Biochemist: The target is 4a-hydroxytetrahydrobiopterin dehydratase from Actinomycetes, possibly just one domain of it: MADELTPLTDPEIDERLKDLPGWSRAGDEITRTFSIRYHGGVALIVHVADIERLIGHHADIDLRRGSVRFGITTHDVGHKLTEADFDLARRIDGVAAAHGAV

The starting binder is a nanobody: EVQLQASGGGLVQPGGSLRLSCAASGIILSSNILSWYRQAPGKQREVVATISTSGGTFYQDSVEGRFTISRDMAKNTVYLQMNSLKPEDTAVYFCNALSLLRGVEAYWGQGTQVTVSS

Predicted structure:
């Protein structure tokens, strides 16, 4: 719990990204864009929001025709990357697979 | 031990209906994202329908409007109602649970055969 909200160092971030193909770092945010038709994207977002409510951590979400982008950072520690961001990213990948998103 | 057992498949004519059941043990349905997948001979397994912990649903385009996913918490069972069946729906159907309580753990059941033929 407390360790999940501790800002990670650059080497720690690089190590975690190795296990998350498809995710990339943009400054103090990790991000991934999934290809999925619009209504599938809406369903994906609702189901990710379900997880976000349960774990208390949220992504920035951009819905477009044909894609959904997730951007994750920890606002509580001044928009730095923490273990909570990577935990949410892993969960998003699982939900995306359950929706046929690539 | 988590166990998911899909049942209710069979041979049905085009236009017919089937209801698949997936009895679960060792998991709590309200803490899992639940899905039906199918695999036709020589094809990759694909997601067909998904129901979230809050009850929101997703359907593959080819089945939307014909299939309905649902769950019964008292029976710890997930259902797939399949109406207006077509030959291309022929496949082995599997249920899947994605745990929200213990990281990202997925559980698969044994499948049930659905055959749509004249």
């Amino acid at each position: 719990m407390a360790d999940e909200l501790t800002p990670l160092t650059d080497p720690e971030i690089d190590e975690r990204l190795k296990d998350l193909p498809g995710w990339s770092r943009a400054g103090d945010e990790i991000t991934r864009t999934f290809s999925i038709r619009y209504h599938g994207g809406v369903a994906l977002i609702v189901h990710v929001a379900d997880i976000e409510r349960l774990i208390g951590h949220h992504a920035d979400i951009d819905l477009r025709r044909g894609s959904v982008r997730f951007g994750i950072t920890t606002h509580d520690v001044g928009h730095k990357l923490t273990e909570a961001d990577f935990d949410l990213a892993r969960r998003i990948d699982g939900v995306a697979a359950a929706h046929g998103a690539v | 031990e988590v166990q998911l057992q899909a049942s209710g498949g069979g041979l049905v004519q085009p236009g017919g209906s089937l209801r698949l059941s997936c009895a679960a043990s060792g998991i709590i349905l309200s803490s899992n994202i639940l899905s039906w997948y199918r695999q036709a001979p020589g094809k990759q397994r694909e997601v067909v329908a998904t129901i979230s912990t809050s009850g929101g649903t997703f359907y593959q385009d080819s089945v939307e409007g014909r299939f309905t996913i649902s769950r019964d918490m008292a029976k710890n069972t997930v259902y797939l109602q399949m109406n207006s069946l077509k030959p291309e729906d022929t496949a082995v159907y599997f249920c899947n649970a994605l745990s929200l309580l213990r990281g990202v753990e997925a559980y698969w059941g044994q499948g049930t055969q659905v055959t749509v033929s004249s």

How does it sit on the target?

Structural biologist: It has no reliable placement. Every structure here is modeled, so every effect on binding is a prediction, not a measurement. Residues are numbered sequentially along each chain, without an antibody scheme. Each round changes the best design so far, the template.

Biochemist: What happens with S to F at position 54, in the binder's CDR2?

Structural biologist: The serine has no assignable contacts, and predicted affinity is essentially unchanged. The binder remains unplaced, so the aromatic ring has no identifiable partner. The template stays.

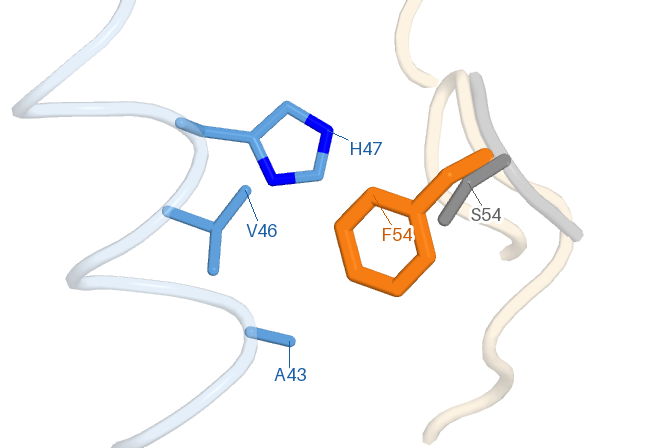
S to F at position 54 near target A43, V46 and H47, with the old binder overlaid on the new pose, the old side chain gray, the new one orange and target residues blue. Throughout, dashed lines are the polar contacts of just the one model drawn; the text follows the consensus of the predictions, so the two can differ.

Biochemist: And L to Y at position 98, in CDR3?

Structural biologist: This leucine's partners are also undefined. Predicted affinity falls, so leucine stays. With neither version settling on the target, contacts cannot explain why.

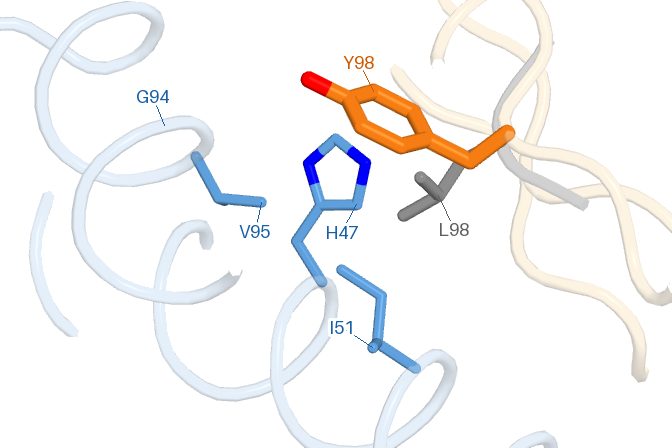
L to Y at position 98 near target H47, I51, G94 and V95, with the old binder overlaid on the new pose.

Biochemist: What about L to Q at position 100, also in CDR3?

Structural biologist: Again, the leucine has no dependable contacts. The change is expected to enhance affinity greatly, and it enters the template. The binder now settles against a largely helical surface. Its Q100 rests on target I51 and hydrogen bonds to target R91 through both backbone and side chain. The amide probably helps anchor the loop by accepting a bond that leucine's side chain cannot.

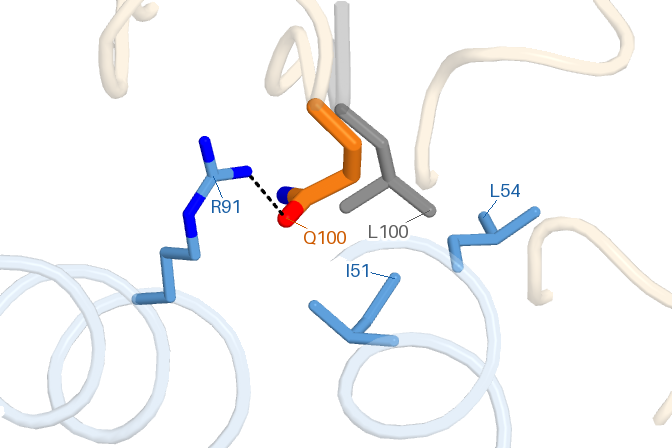
L to Q at position 100, beside target I51, L54 and R91.

Biochemist: What does Q to I at position 100 do?

Structural biologist: It replaces the glutamine that touches target I51 and bonds to R91. Predicted affinity falls, and glutamine stays. Isoleucine preserves the packing and the backbone bond but loses the side-chain bond, suggesting that nonpolar contact does only part of the job here.

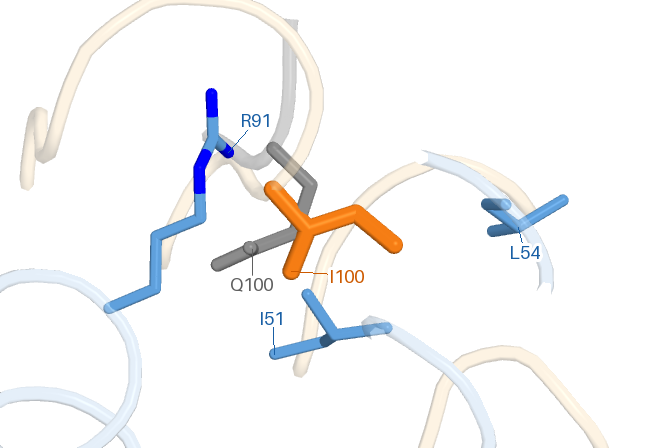
Q to I at position 100, beside target I51, L54 and R91.

Biochemist: How about S to T at position 52, in CDR2?

Structural biologist: The serine lies against target H47 and hydrogen bonds to target D50. Predicted affinity falls sharply, so the template stands. The variant has no clear placement. Threonine keeps the hydroxyl, but its extra methyl may crowd this spot or turn the hydroxyl away.

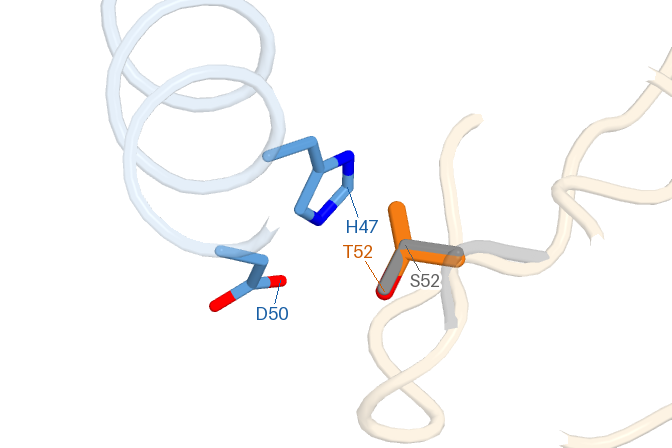
S to T at position 52 near target H47 and D50, with the variant overlaid on the earlier pose.

Biochemist: What does L to Y at position 98 do on this template?

Structural biologist: Here the leucine sits against target G94. The change is expected to reduce affinity greatly and is dropped. The binding arrangement becomes uncertain. Glycine allows a close approach to the helix, and a long, rigid tyrosine may not fit where leucine does.

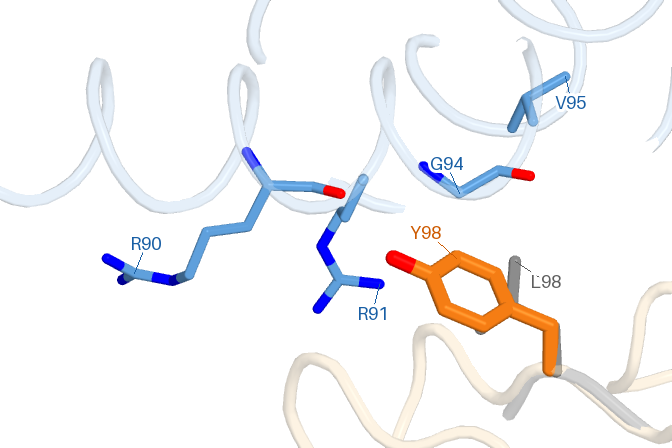
L to Y at position 98 near target R90, R91, G94 and V95, overlaid on the earlier pose.

Biochemist: Suppose S to T at position 52 comes with V to Q at position 104, in CDR3?

Structural biologist: The serine contacts target H47 and D50, while the valine leans on target R90 and R91. Predicted affinity falls steeply, and neither change is kept. The binder again lacks a settled position. Threonine alone did that too, so this says little about the glutamine.

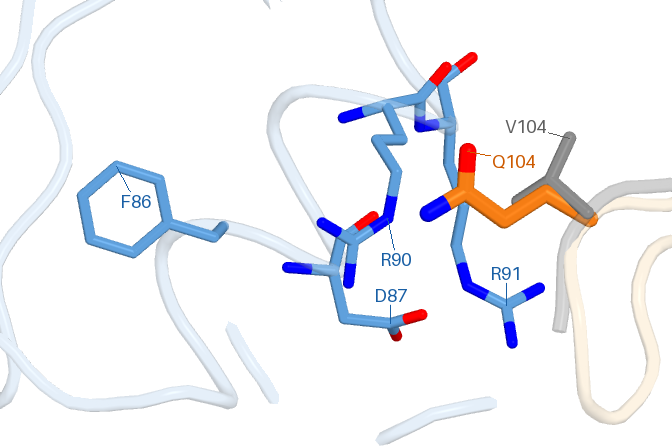
V to Q at position 104 near target F86, D87, R90 and R91, overlaid on the earlier pose.

Biochemist: And S to A at position 54 with V to Q at position 104?

Structural biologist: This serine also hydrogen bonds to target D50, and the valine lies along target R90 and R91. The pair is expected to reduce affinity greatly, leaving the template as it is. No trustworthy placement emerges. Losing the hydroxyl that serves the aspartate is a plausible cause, but the changes are not separated here.

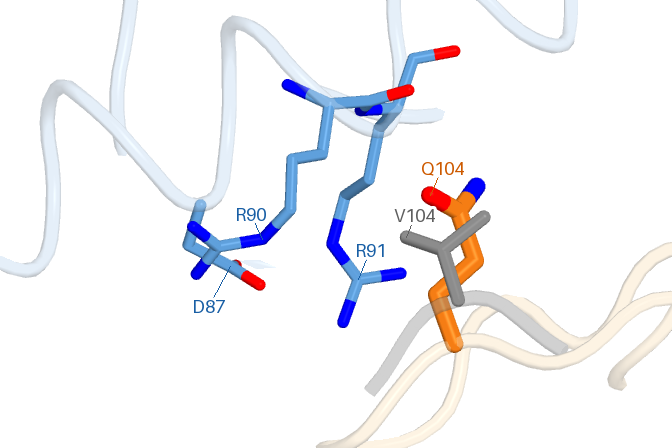
V to Q at position 104, beside target D87, R90 and R91.

Biochemist: What about T to L at position 53, between those serines?

Structural biologist: The threonine only grazes target D50 and I51. Predicted affinity rises, and leucine joins the template. It makes firm contact with target I51, probably because its longer nonpolar side chain reaches surface that threonine leaves uncovered.

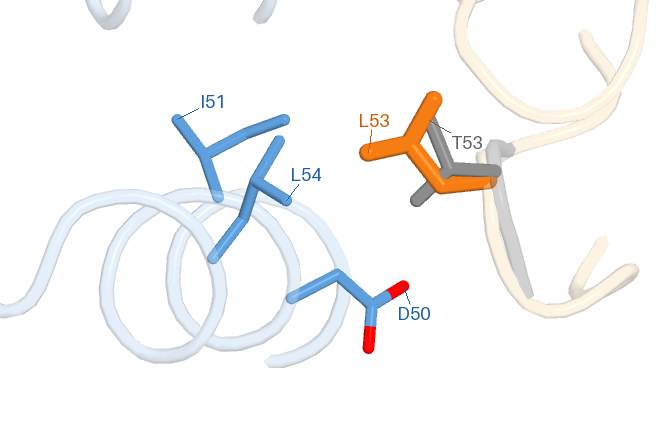
T to L at position 53, beside target D50, I51 and L54.

Biochemist: What follows from F to P at position 58, in CDR2?

Structural biologist: The phenylalanine rests against target G40 and H99. Predicted affinity falls sharply, so it stays. With proline, the binder cannot be placed reliably. Proline removes a broad packing surface and constrains the backbone, and either could be responsible.

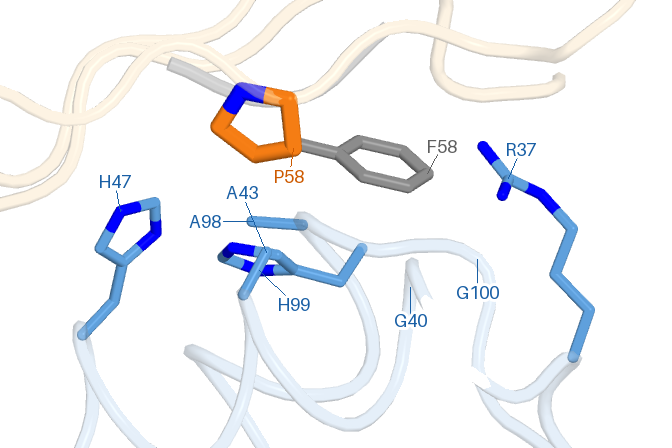
F to P at position 58 near target G40, A98 and H99, overlaid on the earlier pose.

Biochemist: And F to P at position 58 together with V to Q at position 104?

Structural biologist: The ring meets target G40 and H99, and the valine meets target R90 and R91. Predicted affinity falls, and the pair is dropped. Proline keeps only the H99 contact, while glutamine touches R91 and hydrogen bonds to target D87. Binder I33 gains packing with target H47, and binder L53 a backbone bond to it, but binder S52 loses its bond to target D50. The fall is smaller than with proline alone, so glutamine may partly compensate.

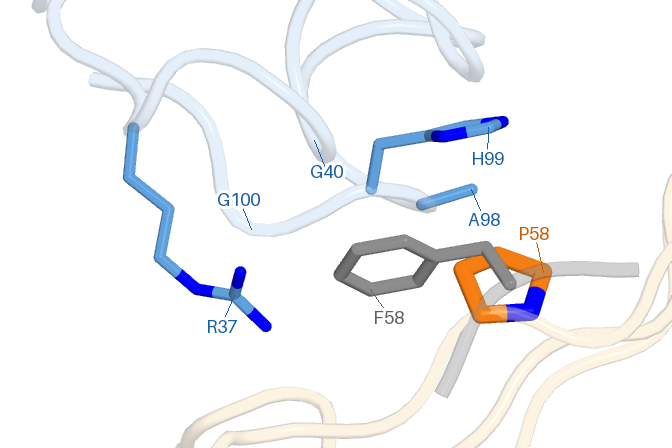
F to P at position 58, beside target R37, G40, A98, H99 and G100.

Biochemist: What about G to T at position 103 with V to Q at position 104, both in CDR3?

Structural biologist: The glycine brushes target D87 and R91, and the valine rests on R90 and R91. Together the changes are expected to enhance affinity, and both enter the template. Threonine still makes only glancing contact. Glutamine lies against R91 and hydrogen bonds to the backbone of target R90, while binder R102 gains a backbone bond to target R91. These bonds may explain the gain, though this round cannot credit either change alone.

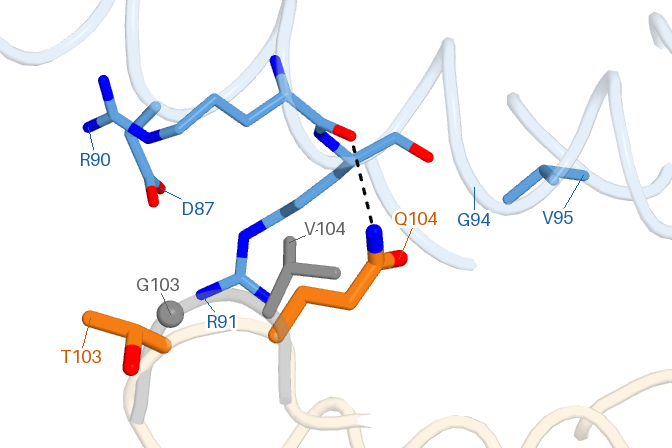
G to T at position 103 and V to Q at position 104, near target D87, R90 and R91.

Biochemist: What if L to T at position 53 is paired with Q to V at position 104?

Structural biologist: In this template the leucine lies against target D50, and the glutamine bonds to target R90's backbone and touches R91. Predicted affinity falls steeply, so the template holds. Threonine merely skims target D50, I51 and L54. Valine keeps the R91 contact without the bond, although binder L101 gains a backbone bond to R91. Lost packing and lost bonding probably both contribute.

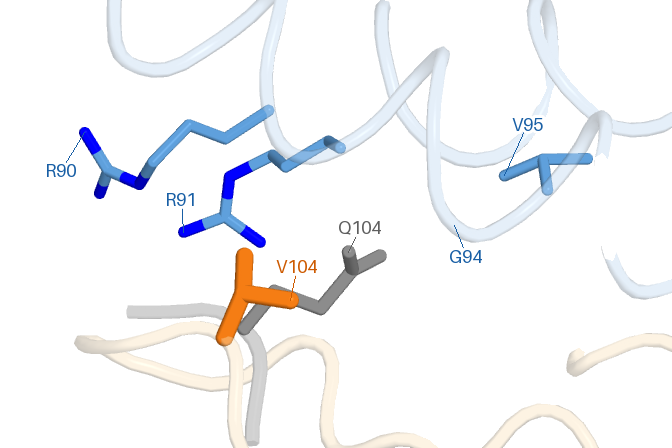
Q to V at position 104, beside target R90, R91, G94 and V95.

Biochemist: How does R to K at position 102, in CDR3, fare?

Structural biologist: The arginine bonds through its backbone to target R91. The change is expected to reduce affinity and is not kept. Lysine forms a salt bridge with target E4, but the backbone bond disappears. The new pairing may draw the loop away from a more useful arrangement.

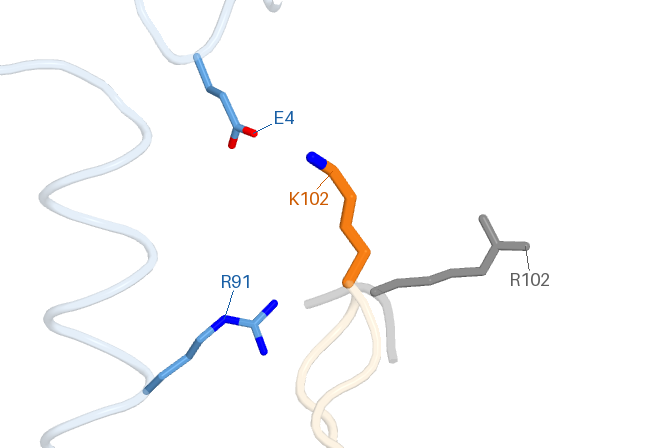
R to K at position 102, with target E4 and R91.

Biochemist: And Q to M at position 100?

Structural biologist: The glutamine touches target I51 and bonds to target R91 through backbone and side chain. Predicted affinity falls greatly, so glutamine remains. Methionine retains the packing and backbone bond, but the side-chain bond goes, as does binder Q104's bond to target R90. As with isoleucine, the missing amide seems to matter, even with a side chain of similar length.

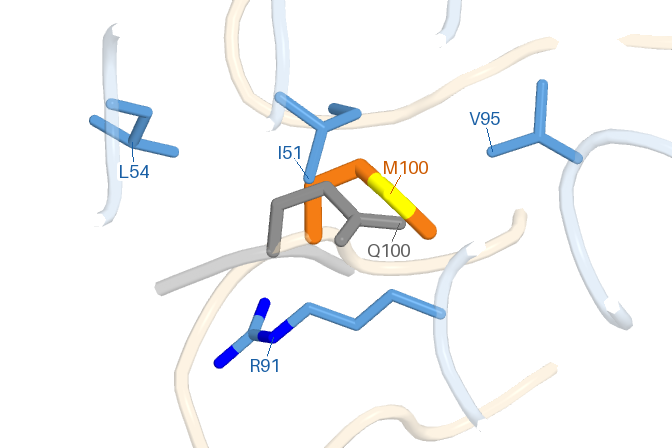
Q to M at position 100, beside target I51, L54, R91 and V95.

Biochemist: What about T to P at position 103?

Structural biologist: The threonine has only light contact with target D87 and R91. Predicted affinity falls, and threonine stays. Proline makes no consistent target contact, and neighboring binder Q104 loses its bond to target R90's backbone. Proline's rigidity probably disturbs how the loop presents that glutamine.

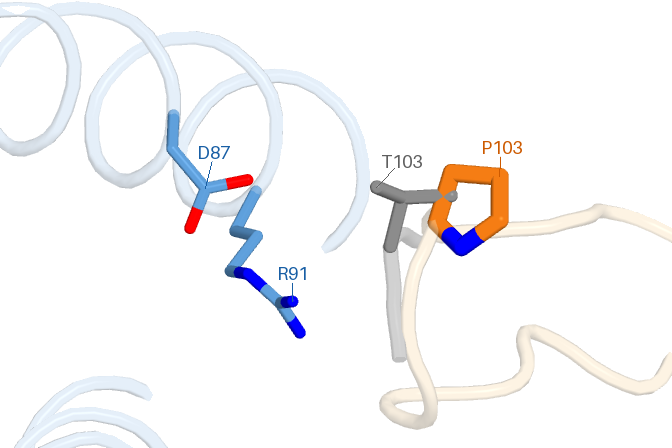
T to P at position 103, near target D87 and R91.

Biochemist: What does R to Q at position 102 do?

Structural biologist: The arginine's contact is its backbone bond to target R91. This change is expected to reduce affinity, so arginine remains. Glutamine scarcely reaches R91, and binder L101 makes a backbone bond to it instead. Since lysine also loses the original bond, arginine may help indirectly by supporting the loop's shape.

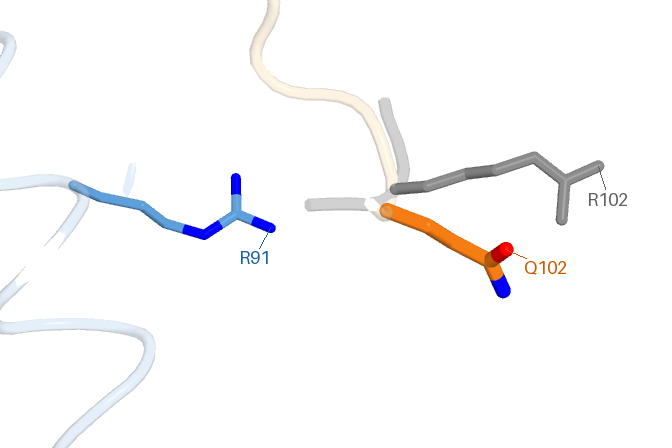
R to Q at position 102, near target R91.

Biochemist: And L to T at position 53 by itself?

Structural biologist: The leucine rests against target D50. Predicted affinity falls, and leucine is kept. Threonine only brushes target D50 and I51. Binder L101 gains a backbone bond to target R91, while binder Q104 loses its bond to target R90, so leucine's packing may help seat CDR3 as well. The fall was larger with valine also at position 104, which supports a contribution from that glutamine.

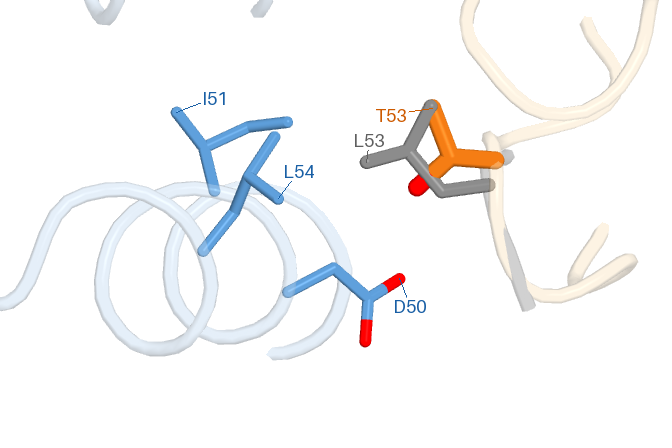
L to T at position 53, beside target D50, I51 and L54.

Biochemist: Which design comes out best overall?

Structural biologist: The one carrying T to L at position 53, L to Q at position 100, G to T at position 103 and V to Q at position 104. Its interface is modeled with confidence, and its predicted affinity is far above the starting design's.

Its sequence is: EVQLQASGGGLVQPGGSLRLSCAASGIILSSNILSWYRQAPGKQREVVATISLSGGTFYQDSVEGRFTISRDMAKNTVYLQMNSLKPEDTAVYFCNALSQLRTQEAYWGQGTQVTVSS

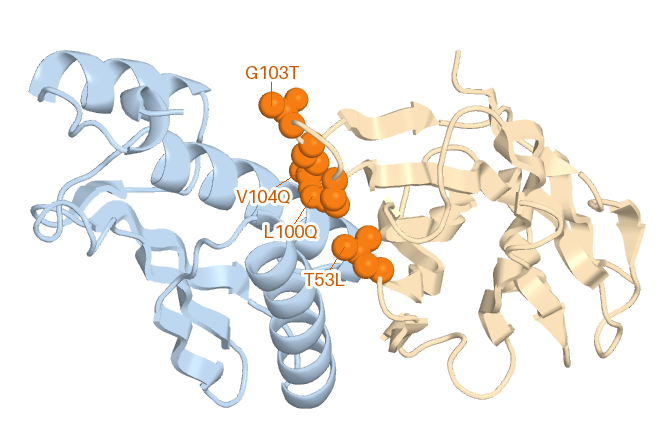
The final complex, with the target pale blue, the binder pale orange and side chains that differ from the start as orange spheres.

Biochemist: So what does this target want from a binder?

Structural biologist: The predictions favor a CDR3 that both packs against and hydrogen bonds to the helix bearing target R90 and R91. That means glutamine at binder position 100 above all, supported by glutamine at 104 alongside T103, arginine at 102, and leucine at 98 against target G94.

In CDR2 they favor a small serine at 52 against target H47, leucine at 53 for packing, probably a hydroxyl at 54 for target D50, and phenylalanine at 58 against target G40 and H99. Binder V47 and T50 also contact target A98, and binder D61 forms a salt bridge with target R37, though no round tests those positions.

They disfavor nonpolar replacements at binder position 100, extra bulk at 52 or 98, and proline at 58 or 103. Even conservative swaps, such as threonine at 52 or lysine at 102, are expected to reduce affinity.